# An antibody Fv against an Lsr2 family protein

The surface the binder covers on this Lsr2 family protein, from Microbacteriaceae, has two parts: a helix bearing both acidic and basic side chains, and a neighbouring loop. All structures and binding effects described here come from computation rather than laboratory measurement.

Target: MARKVVTTLVDDIDGTQIEEGQGETVPFALDGVNYEIDLSDDNAAKLRTALEDYVDKGRRVGRATTGKGAPRRSAGSAPKQDLSAAREWLREHGHKVSERGRISADLLEEYRAATS

Starting binder: VH: DVQLQESGPSLVKPSQTLSLTCSVTGDSVTSYLWSWIRKFPGNRLEYMGYVRYDGSTYYNPSLKSRISITRDTSKNQYYLDLNSVTTEDTATYYCANGNLQYWGQGTLVTVSA VL: DIVLTQSPATLSVTPGNSVSLSCRASQSVYTALHWYQQKSHESPRLLIKAASTLLSGIPSRFSGSGSGTDFTLSINSVETEDFGMYFCQQGASHLETFGGGTKLEIK

Modelled complex:
């Protein structure tokens, strides 16, 4: 007997059903508490619009990302392990790589292409 | 399956209150959002406001002192009241659901002495 | 208020040709931009939601693109039933607003 599970999202603000492939789950934090909220495309835009001035005027804290936002792509990955091995491989292959700091995306791509 | 139908007078005198009814079938006015929109001569559309599933409302700031949107959950209807109308309120009035996917047929309301 | 500017105001086309209609927002609306068709004596009909999602029952010759402030509705091989008014509408604020419309008419 076959079984199919269908998950549909509902907008947490107004109860609108969110069609497959639309809407998003938006993480946010306030006063050190992390939240997530399921929103239609309109309500996600409303949230961003409402916060736009605060984001524009605020000071961004935390680590710089590698040029373009570094999403949490590390679920199950080992970026720290990749960086250590990547630094050693790149030095062995003639690149100047410091012991600390970020490795450029181009150099990381070269490492990953060579070791895959 | 959601159907909306506007009803009310087609002629209203200046300074009176324009009152319209939207009858809803295929969904409940206690679900999501229910909106009023109007289209002026010359094809300009204006969002007027909504009533939310919990009874709370939002009104266009340009109308806020004159507009009221209410509902009757037992009749599955919601209503527009626009006070102190002038000839500039002459428009086709539409009711629609919250994501503006389902619209009524529209009713022309003329404000004239 | 978020102002939506549609261009051109009128677009004359011979059936069978393709057209593109523009909608520009005065500030980012992200992807919360929707397209409607309205023919004479009819209610607005939702064609495209969230910039690019074609509603069920709308012919595949319609498509939408864009994000942020610049949006396009494209009609590939216009048919005679496509003539009428086209409006964009944003849902990125509680005060949802509409563009001034583009009239698509036979050349």
């Amino acid at each position: 007997m076959a079984r199919k599970v269908v998950t549909t999202l509902v907008d947490d603000i107004d109860g609108t059903q969110i069609e497959e492939g639309q809407g998003e789950t938006v993480p946010f934090a306030l006063d050190g508490v992390n939240y997530e909220i399921d929103l239609s495309d309109d309500n996600a835009a409303k949230l961003r619009t409402a916060l736009e001035d605060y984001v524009d005027k605020g000071r961004r804290v935390g680590r710089a990302t590698t040029g373009k936002g570094a999403p949490r792509r590390s679920a199950g990955s080992a970026p720290k392990q990749d960086l250590s091995a990547a630094r050693e491989w790149l030095r062995e292959h003639g690149h100047k790589v410091s012991e600390r700091g970020r490795i450029s995306a181009d150099l990381l791509e070269e490492y990953r292409a060579a070791t895959s | 399956d959601v159907q909306l139908q506007e009803s009310g007078p087609s002629l209203v005198k200046p300074s009176q209150t324009l009152s319209l009814t939207c009858s809803v079938t295929g969904d409940s006015v206690t679900s999501y959002l229910w909106s009023w929109i109007r289209k002026f001569p010359g094809n300009r559309l204006e969002y007027m406001g909504y009533v939310r599933y919990d009874g709370s409302t939002y009104y266009n700031p340009s109308l806020k002192s004159r507009i009221s949107i209410t509902r009757d959950t037992s009749k599955n209807q919601y209503y527009l009241d626009l006070n102190s109308v002038t000839t500039e309120d002459t428009a086709t009035y539409y009711c629609a659901n919250g994501n503006l996917q389902y619209w009524g047929q529209g009713t022309l309301v003329t404000v004239s002495a | 208020d978020i102002v939506l500017t549609q261009s051109p105001a009128t677009l004359s086309v011979t059936p069978g040709n393709s057209v593109s209609l523009s909608c520009r927002a005065s500030q980012s609306v992200y992807t919360a931009l929707h397209w409607y068709q309205q023919k004479s004596h009819e209610s607005p009909r939702l064609l495209i939601k969230a910039a690019s999602t074609l509603l069920s029952g709308i012919p595949s010759r319609f498509s939408g693109s864009g994000s942020g402030t610049d949006f396009t509705l494209s009609i590939n091989s216009v048919e005679t039933e496509d003539f009428g008014m086209y409006f964009c509408q944003q849902g990125a604020s509680h005060l949802e607003t509409f563009g001034g419309g583009t009239k698509l008419e036979i050349k």

Binder residues are marked HC (heavy chain) or LC (light chain), and unmarked residues belong to the target. Numbering is sequential along each chain. At the outset, the HC lies against the loop from I13 to T16, while the LC covers the helix from D41 to T49 and reaches E19 and Q22. Each trial mutates the running best, initially the starting binder, and is compared with it.

## Trial 1

Q: Up, down or flat: where does HC Y32F + LC A32I take predicted binding?

A: Down. HC Y32, in CDR-H1, rests against G15 and T16, and LC A32, in CDR-L1, against D42. Phenylalanine keeps the ring, whereas isoleucine adds greasy bulk beside a carboxylate, a plausible source of trouble. The variant cannot be placed reliably on the target, so its contacts are unknown.

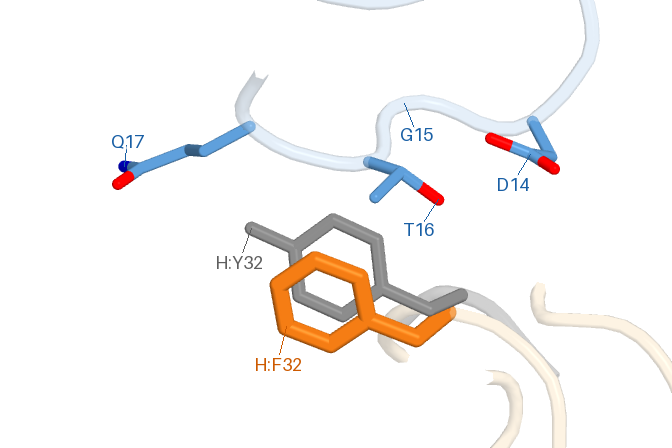
HC Y32F near target D14 to Q17, overlaid on the earlier pose, with the old side chain gray, the new one orange and target residues blue. Dashes in these pictures mark polar contacts in a single prediction; the text follows the consensus of the predictions, so the two can differ.

## Trial 2

Q: Is HC Y32S + HC L33F + HC R52S + LC A32L predicted to be affinity-enhancing, affinity-reducing or affinity-neutral?

A: Affinity-reducing. The serines remove the ring over G15 and T16 and the CDR-H2 arginine that hydrogen-bonds to the I13 backbone. Larger hydrophobic groups arrive beside D14 and D42. No dependable pose emerges to separate these effects.

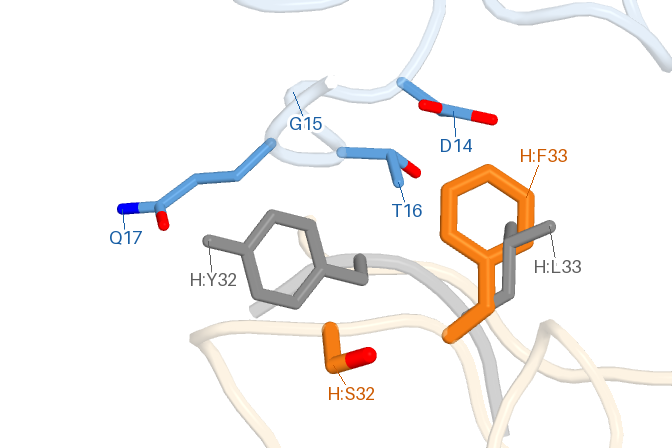
HC Y32S + HC L33F near target D14 to Q17, overlaid on the earlier pose.

## Trial 3

Q: Does HC Y32S + LC T31I improve modelled binding?

A: No, it is a regression. LC T31 only grazes D41, so losing the broad HC Y32 ring against the loop seems the likelier cost. The pose is too uncertain to confirm that.

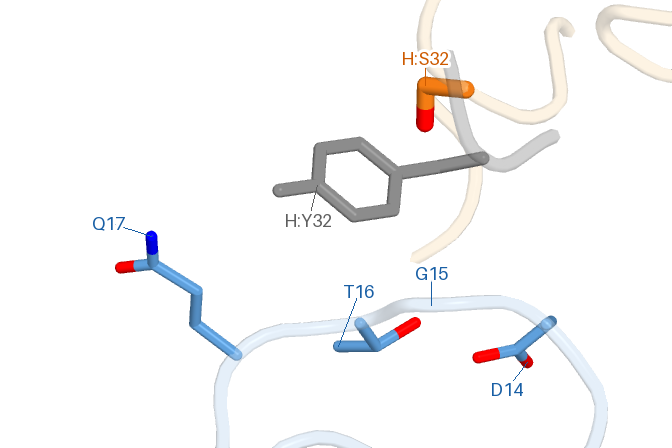
HC Y32S near target D14 to Q17, overlaid on the earlier pose.

## Trial 4

Q: Should LC G91A + LC A92V be considered a predicted downgrade from the running best?

A: Yes, a downgrade. These CDR-L3 residues hydrogen-bond through their backbones, LC G91 to K46 and LC A92 to T49. Larger side chains may crowd that close approach or reshape the loop, though the variant's placement is unresolved.

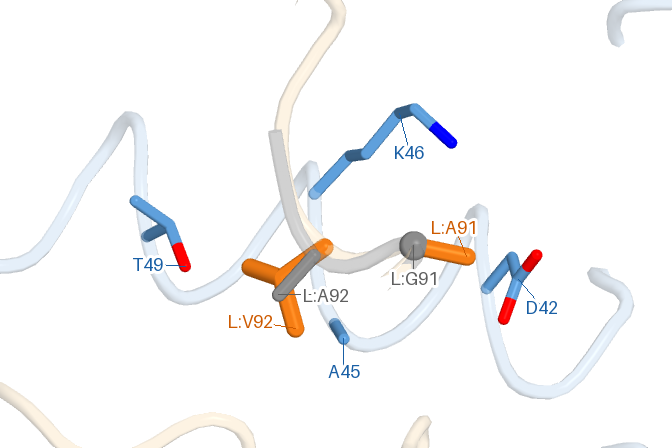
LC G91A + LC A92V near target D42, A45, K46 and T49, overlaid on the earlier pose.

## Trial 5

Q: Is HC Y32L + LC Y30S + LC A50G + LC G91Y deleterious to predicted binding?

A: Yes, deleterious. It removes two rings, one on G15 and T16 and one on A45 and R48, along with the methyl group against D41. It also puts a large ring where glycine approaches K46. Any of these could matter, and no reliable pose results.

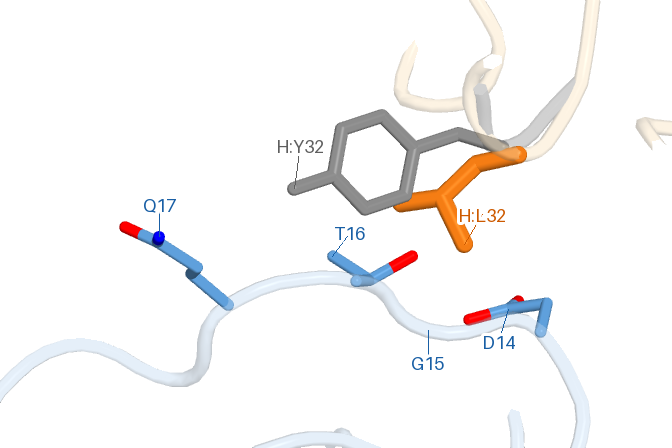
HC Y32L near target D14 to Q17, overlaid on the earlier pose.

## Trial 6

Q: Any predicted binding penalty from HC L33T + LC T53N?

A: None; it's a bonus, and this becomes the running best. Threonine at HC 33 only brushes D14, as leucine did, but a small polar group may suit that acidic neighbour better. LC N53, in CDR-L2, still lies against Q22 but lacks the threonine's hydrogen bond.

Elsewhere, the HC Y32 backbone now bonds to the D14 backbone, while the HC R52 bond to I13 and the LC K49 salt bridge with E19 disappear. These contacts do not readily explain the gain.

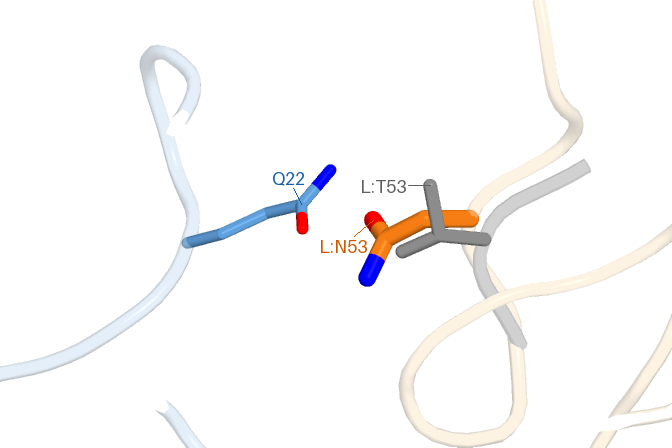
LC T53N beside target Q22.

## Trial 7

Q: Does HC Y32S + HC N99H + LC Y30Q + LC E96P send predicted binding up, down or leave it flat?

A: Down, steeply, with no credible pose. Both packing tyrosines go, and proline cannot replace the salt bridge from LC E96 to K46. Removing that glutamate's repulsion with D42 apparently does not compensate. HC N99, in CDR-H3, had only a marginal contact with T16.

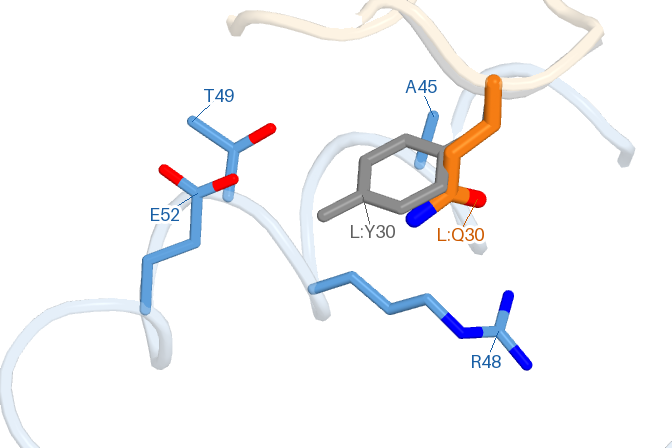
LC Y30Q near target A45, R48, T49 and E52, overlaid on the earlier pose.

## Trial 8

Q: How would you categorise the computed effect on affinity of LC Y30Q + LC H34K + LC N53W + LC A92E?

A: Strongly affinity-reducing. The ring on A45 and R48 goes, as does the histidine that hydrogen-bonds to D42. Lysine could in principle pair with D42, but its length may not fit. Bulk also arrives beside Q22 and charge beside T49. Without a trustworthy pose, the cause stays open.

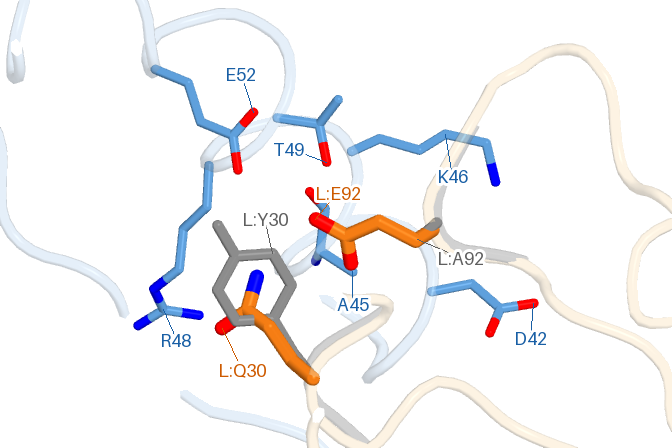
LC Y30Q + LC A92E near target D42, A45, K46, R48, T49 and E52, overlaid on the earlier pose.

## Trial 9

Q: Does LC K49T + LC S93T represent an improvement in predicted binding?

A: No, a large regression, and the pose becomes uncertain. The old contacts explain little: framework residue LC K49 now just skims Q22, and LC S93 just skims K46. The lysine might support nearby loops or offer useful positive charge near an acidic surface.

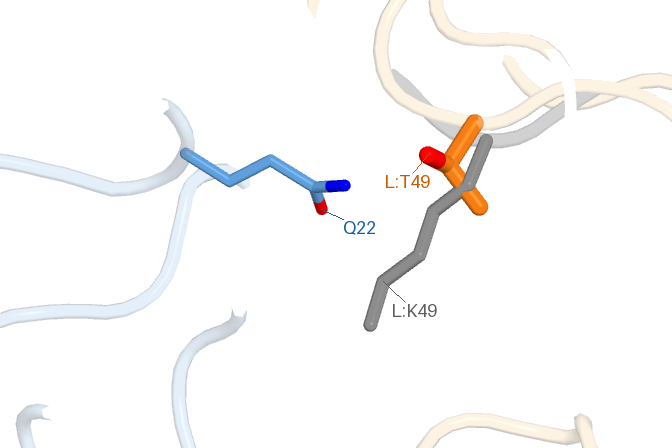
LC K49T near target Q22, overlaid on the earlier pose.

## Trial 10

Q: Is HC Y53N + LC N53T expected to be a downgrade from the running best?

A: Yes, a severe one. HC Y53, in CDR-H2, leans on D14 and hydrogen-bonds to the I13 backbone, which the shorter asparagine may not reach. The LC mutation restores the original threonine beside Q22. The variant has no convincing pose, and neither change is tested alone.

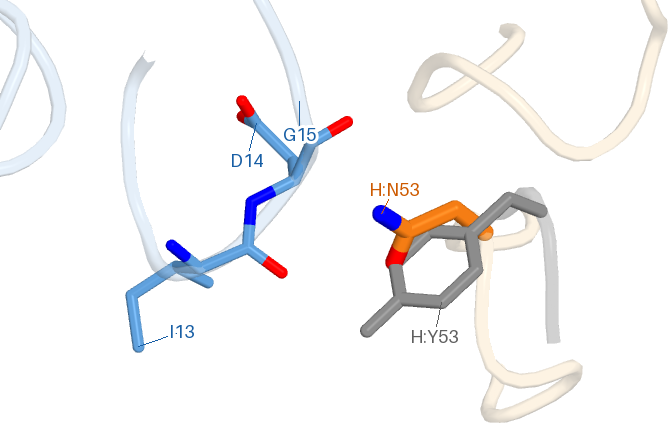
HC Y53N near target I13, D14 and G15.

## Trial 11

Q: Does the modelling find HC Y32L + LC A92S deleterious to binding?

A: Yes, highly deleterious. Both old residues hydrogen-bond through their backbones, to D14 and T49 respectively, and the replacements could in principle do the same. Leucine, however, lacks a flat face for G15 and T16, and serine may unsettle CDR-L3. No reliable placement is available to check either idea.

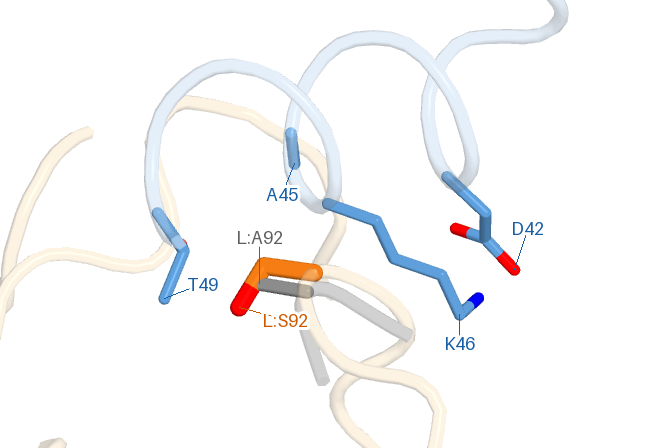
LC A92S near target D42, A45, K46 and T49, overlaid on the earlier pose.

## Trial 12

Q: Does HC Y53V + LC Y30L + LC N53S + LC S93P carry a computed binding penalty?

A: Yes, a heavy penalty, with the pose left in doubt. Aliphatic groups replace the tyrosines at D14 and at A45 and R48, and the side chain against Q22 shortens. Proline may also distort the backbone next to the CDR-L3 bonds with K46 and T49.

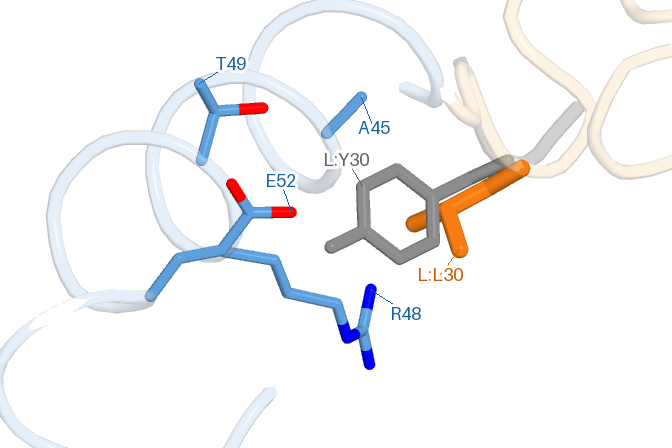
LC Y30L near target A45, R48, T49 and E52, overlaid on the earlier pose.

## Trial 13

Q: Up, down or flat: how does LC A50S + LC S93T affect predicted binding?

A: Up, by a wide margin, making this the running best. Serine at LC 50, in CDR-L2, keeps alanine's packing against D41 and adds a hydrogen bond to it. A small hydroxyl donor suits a carboxylate, so this is a plausible contributor. LC T93 touches K46 and T49 only lightly. Across the interface, HC T33 gains a hydrogen bond to D14, while HC Y53 loses its bond to I13.

LC S93T also appears in trial 9, which points suspicion there toward LC K49T.

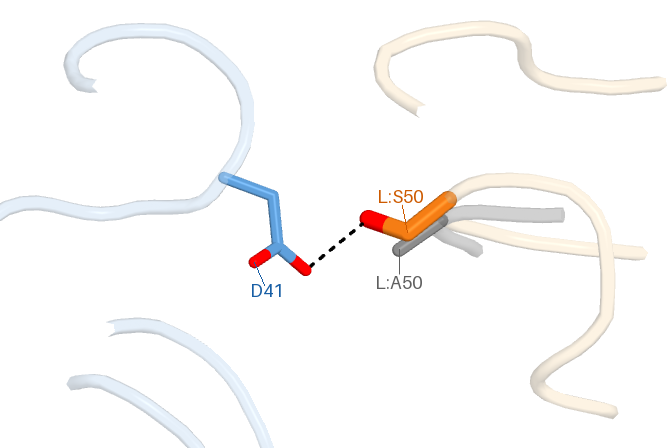
LC A50S beside target D41.

## Trial 14

Q: Is HC Y53N + LC Y30G + LC N53T + LC H94Q modelled as enhancing, reducing or neutral for affinity?

A: Sharply affinity-reducing. HC N53 packs against D14 and gains a hydrogen bond to its backbone, but much else is lost. LC G30 gives up the contact with A45 and R48, LC T53 hardly reaches Q22, and LC Q94 hardly reaches K46, where histidine had packed. The bonds from HC Y32 and HC T33 to D14, and from LC G91 to K46, also vanish. One new bond seems unable to offset loosening on both chains.

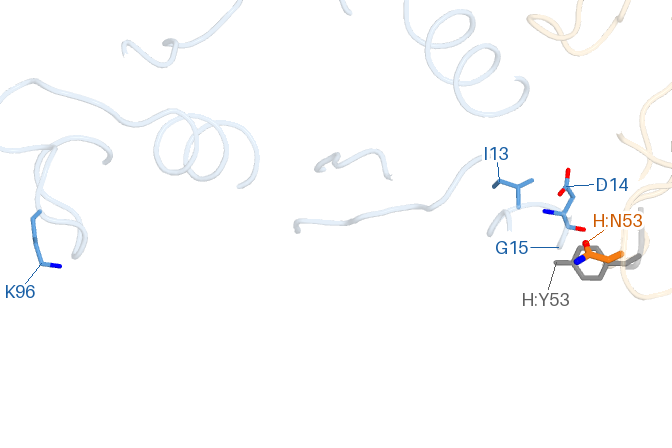
HC Y53N with target I13, D14, G15 and K96.

## Trial 15

Q: Is HC R52F + LC T31E + LC G91S + LC A92I an improvement in computed binding?

A: No, a major regression, without a dependable pose. HC R52 has little contact with I13 by now, but its charge may suit the acidic loop. Glutamate at LC 31 risks repelling D41, and both CDR-L3 residues that bond to the helix grow larger, as in trial 4.

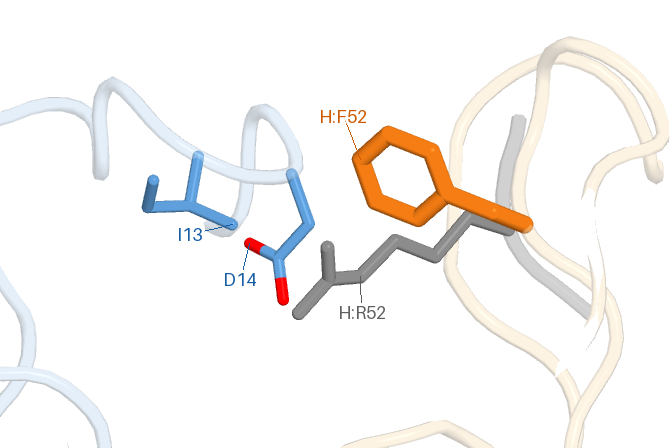
HC R52F near target I13 and D14, overlaid on the earlier pose.

## Trial 16

Q: Should HC Y32F + HC Y53G + LC Q27R + LC H94Y count as a predicted downgrade?

A: No, an upgrade, and it becomes the running best. HC F32 keeps the backbone bond to D14 and the packing on G15 and T16. The tyrosine hydroxyl thus looks dispensable, which casts suspicion on LC A32I in trial 1. LC Y94 lies against K46 as histidine did, and its larger ring may cover the lysine's hydrocarbon stem better. LC Y30 now also hydrogen-bonds to E52.

HC G53 gives up the packing on D14, and LC R27 loses glutamine's faint contacts with T49 and E52. A ring at HC 53 therefore appears unnecessary here, though no single mutation can be credited with the gain.

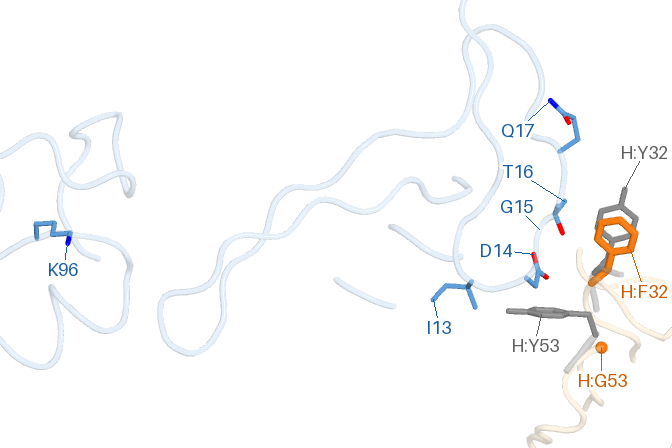
HC Y32F + HC Y53G with target I13 to Q17 and K96.

## Trial 17

Q: Is LC Y30Q + LC K49T + LC S50N + LC A92W predicted to be deleterious to binding?

A: Yes, severely. It removes the tyrosine spanning A45, R48 and E52, replaces the serine bonded to D41, and shortens the framework lysine near Q22. Tryptophan may also crowd the backbone approach to T49. The pose is too uncertain to apportion blame.

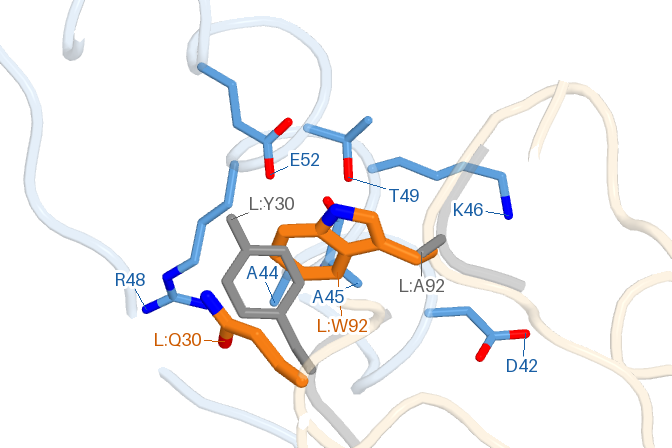
LC Y30Q + LC A92W near target D42, A44 to K46, R48, T49 and E52, overlaid on the earlier pose.

## The best design and what the target wants

The best design comes from trial 16 and carries HC Y32F + HC L33T + HC Y53G + LC Q27R + LC A50S + LC T53N + LC S93T + LC H94Y. Its predicted binding is far better than the starting binder's, and its interface is modelled with moderate confidence.

Final binder: VH: DVQLQESGPSLVKPSQTLSLTCSVTGDSVTSFTWSWIRKFPGNRLEYMGYVRGDGSTYYNPSLKSRISITRDTSKNQYYLDLNSVTTEDTATYYCANGNLQYWGQGTLVTVSA VL: DIVLTQSPATLSVTPGNSVSLSCRASRSVYTALHWYQQKSHESPRLLIKSASNLLSGIPSRFSGSGSGTDFTLSINSVETEDFGMYFCQQGATYLETFGGGTKLEIK

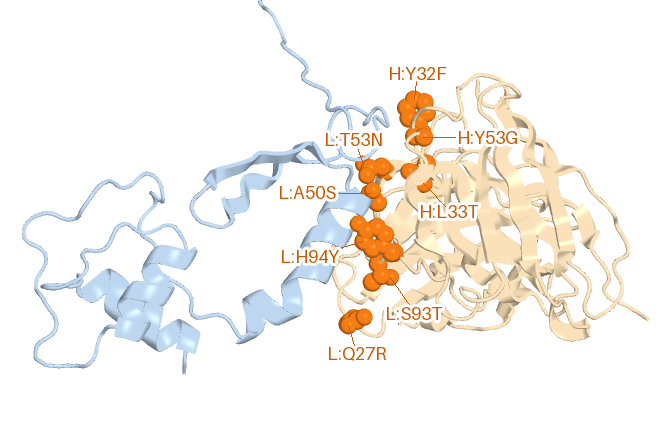
The whole final complex, with the target pale blue, the binder pale orange and side chains that differ from the start as orange spheres.

The predictions favor compact hydrogen-bond donors at the target's aspartates: HC T33 for D14, LC S50 for D41 and LC H34 for D42. They favor aromatic rings at HC 32, over G15 and T16, at LC 30, across A45 and R48 with a hydroxyl for E52, and at LC 94, against K46. K46 also takes a salt bridge from LC E96, despite that residue's proximity to D42. Small residues at LC 91 and LC 92 appear to let the backbone reach K46 and T49, while LC N53 covers Q22.

Since every trial combines mutations, the cautions are inferences. The predictions argue against non-aromatic residues at HC 32 or LC 30, hydrophobic bulk at LC 32 beside D42, replacing LC K49, and enlarging LC G91 or LC A92.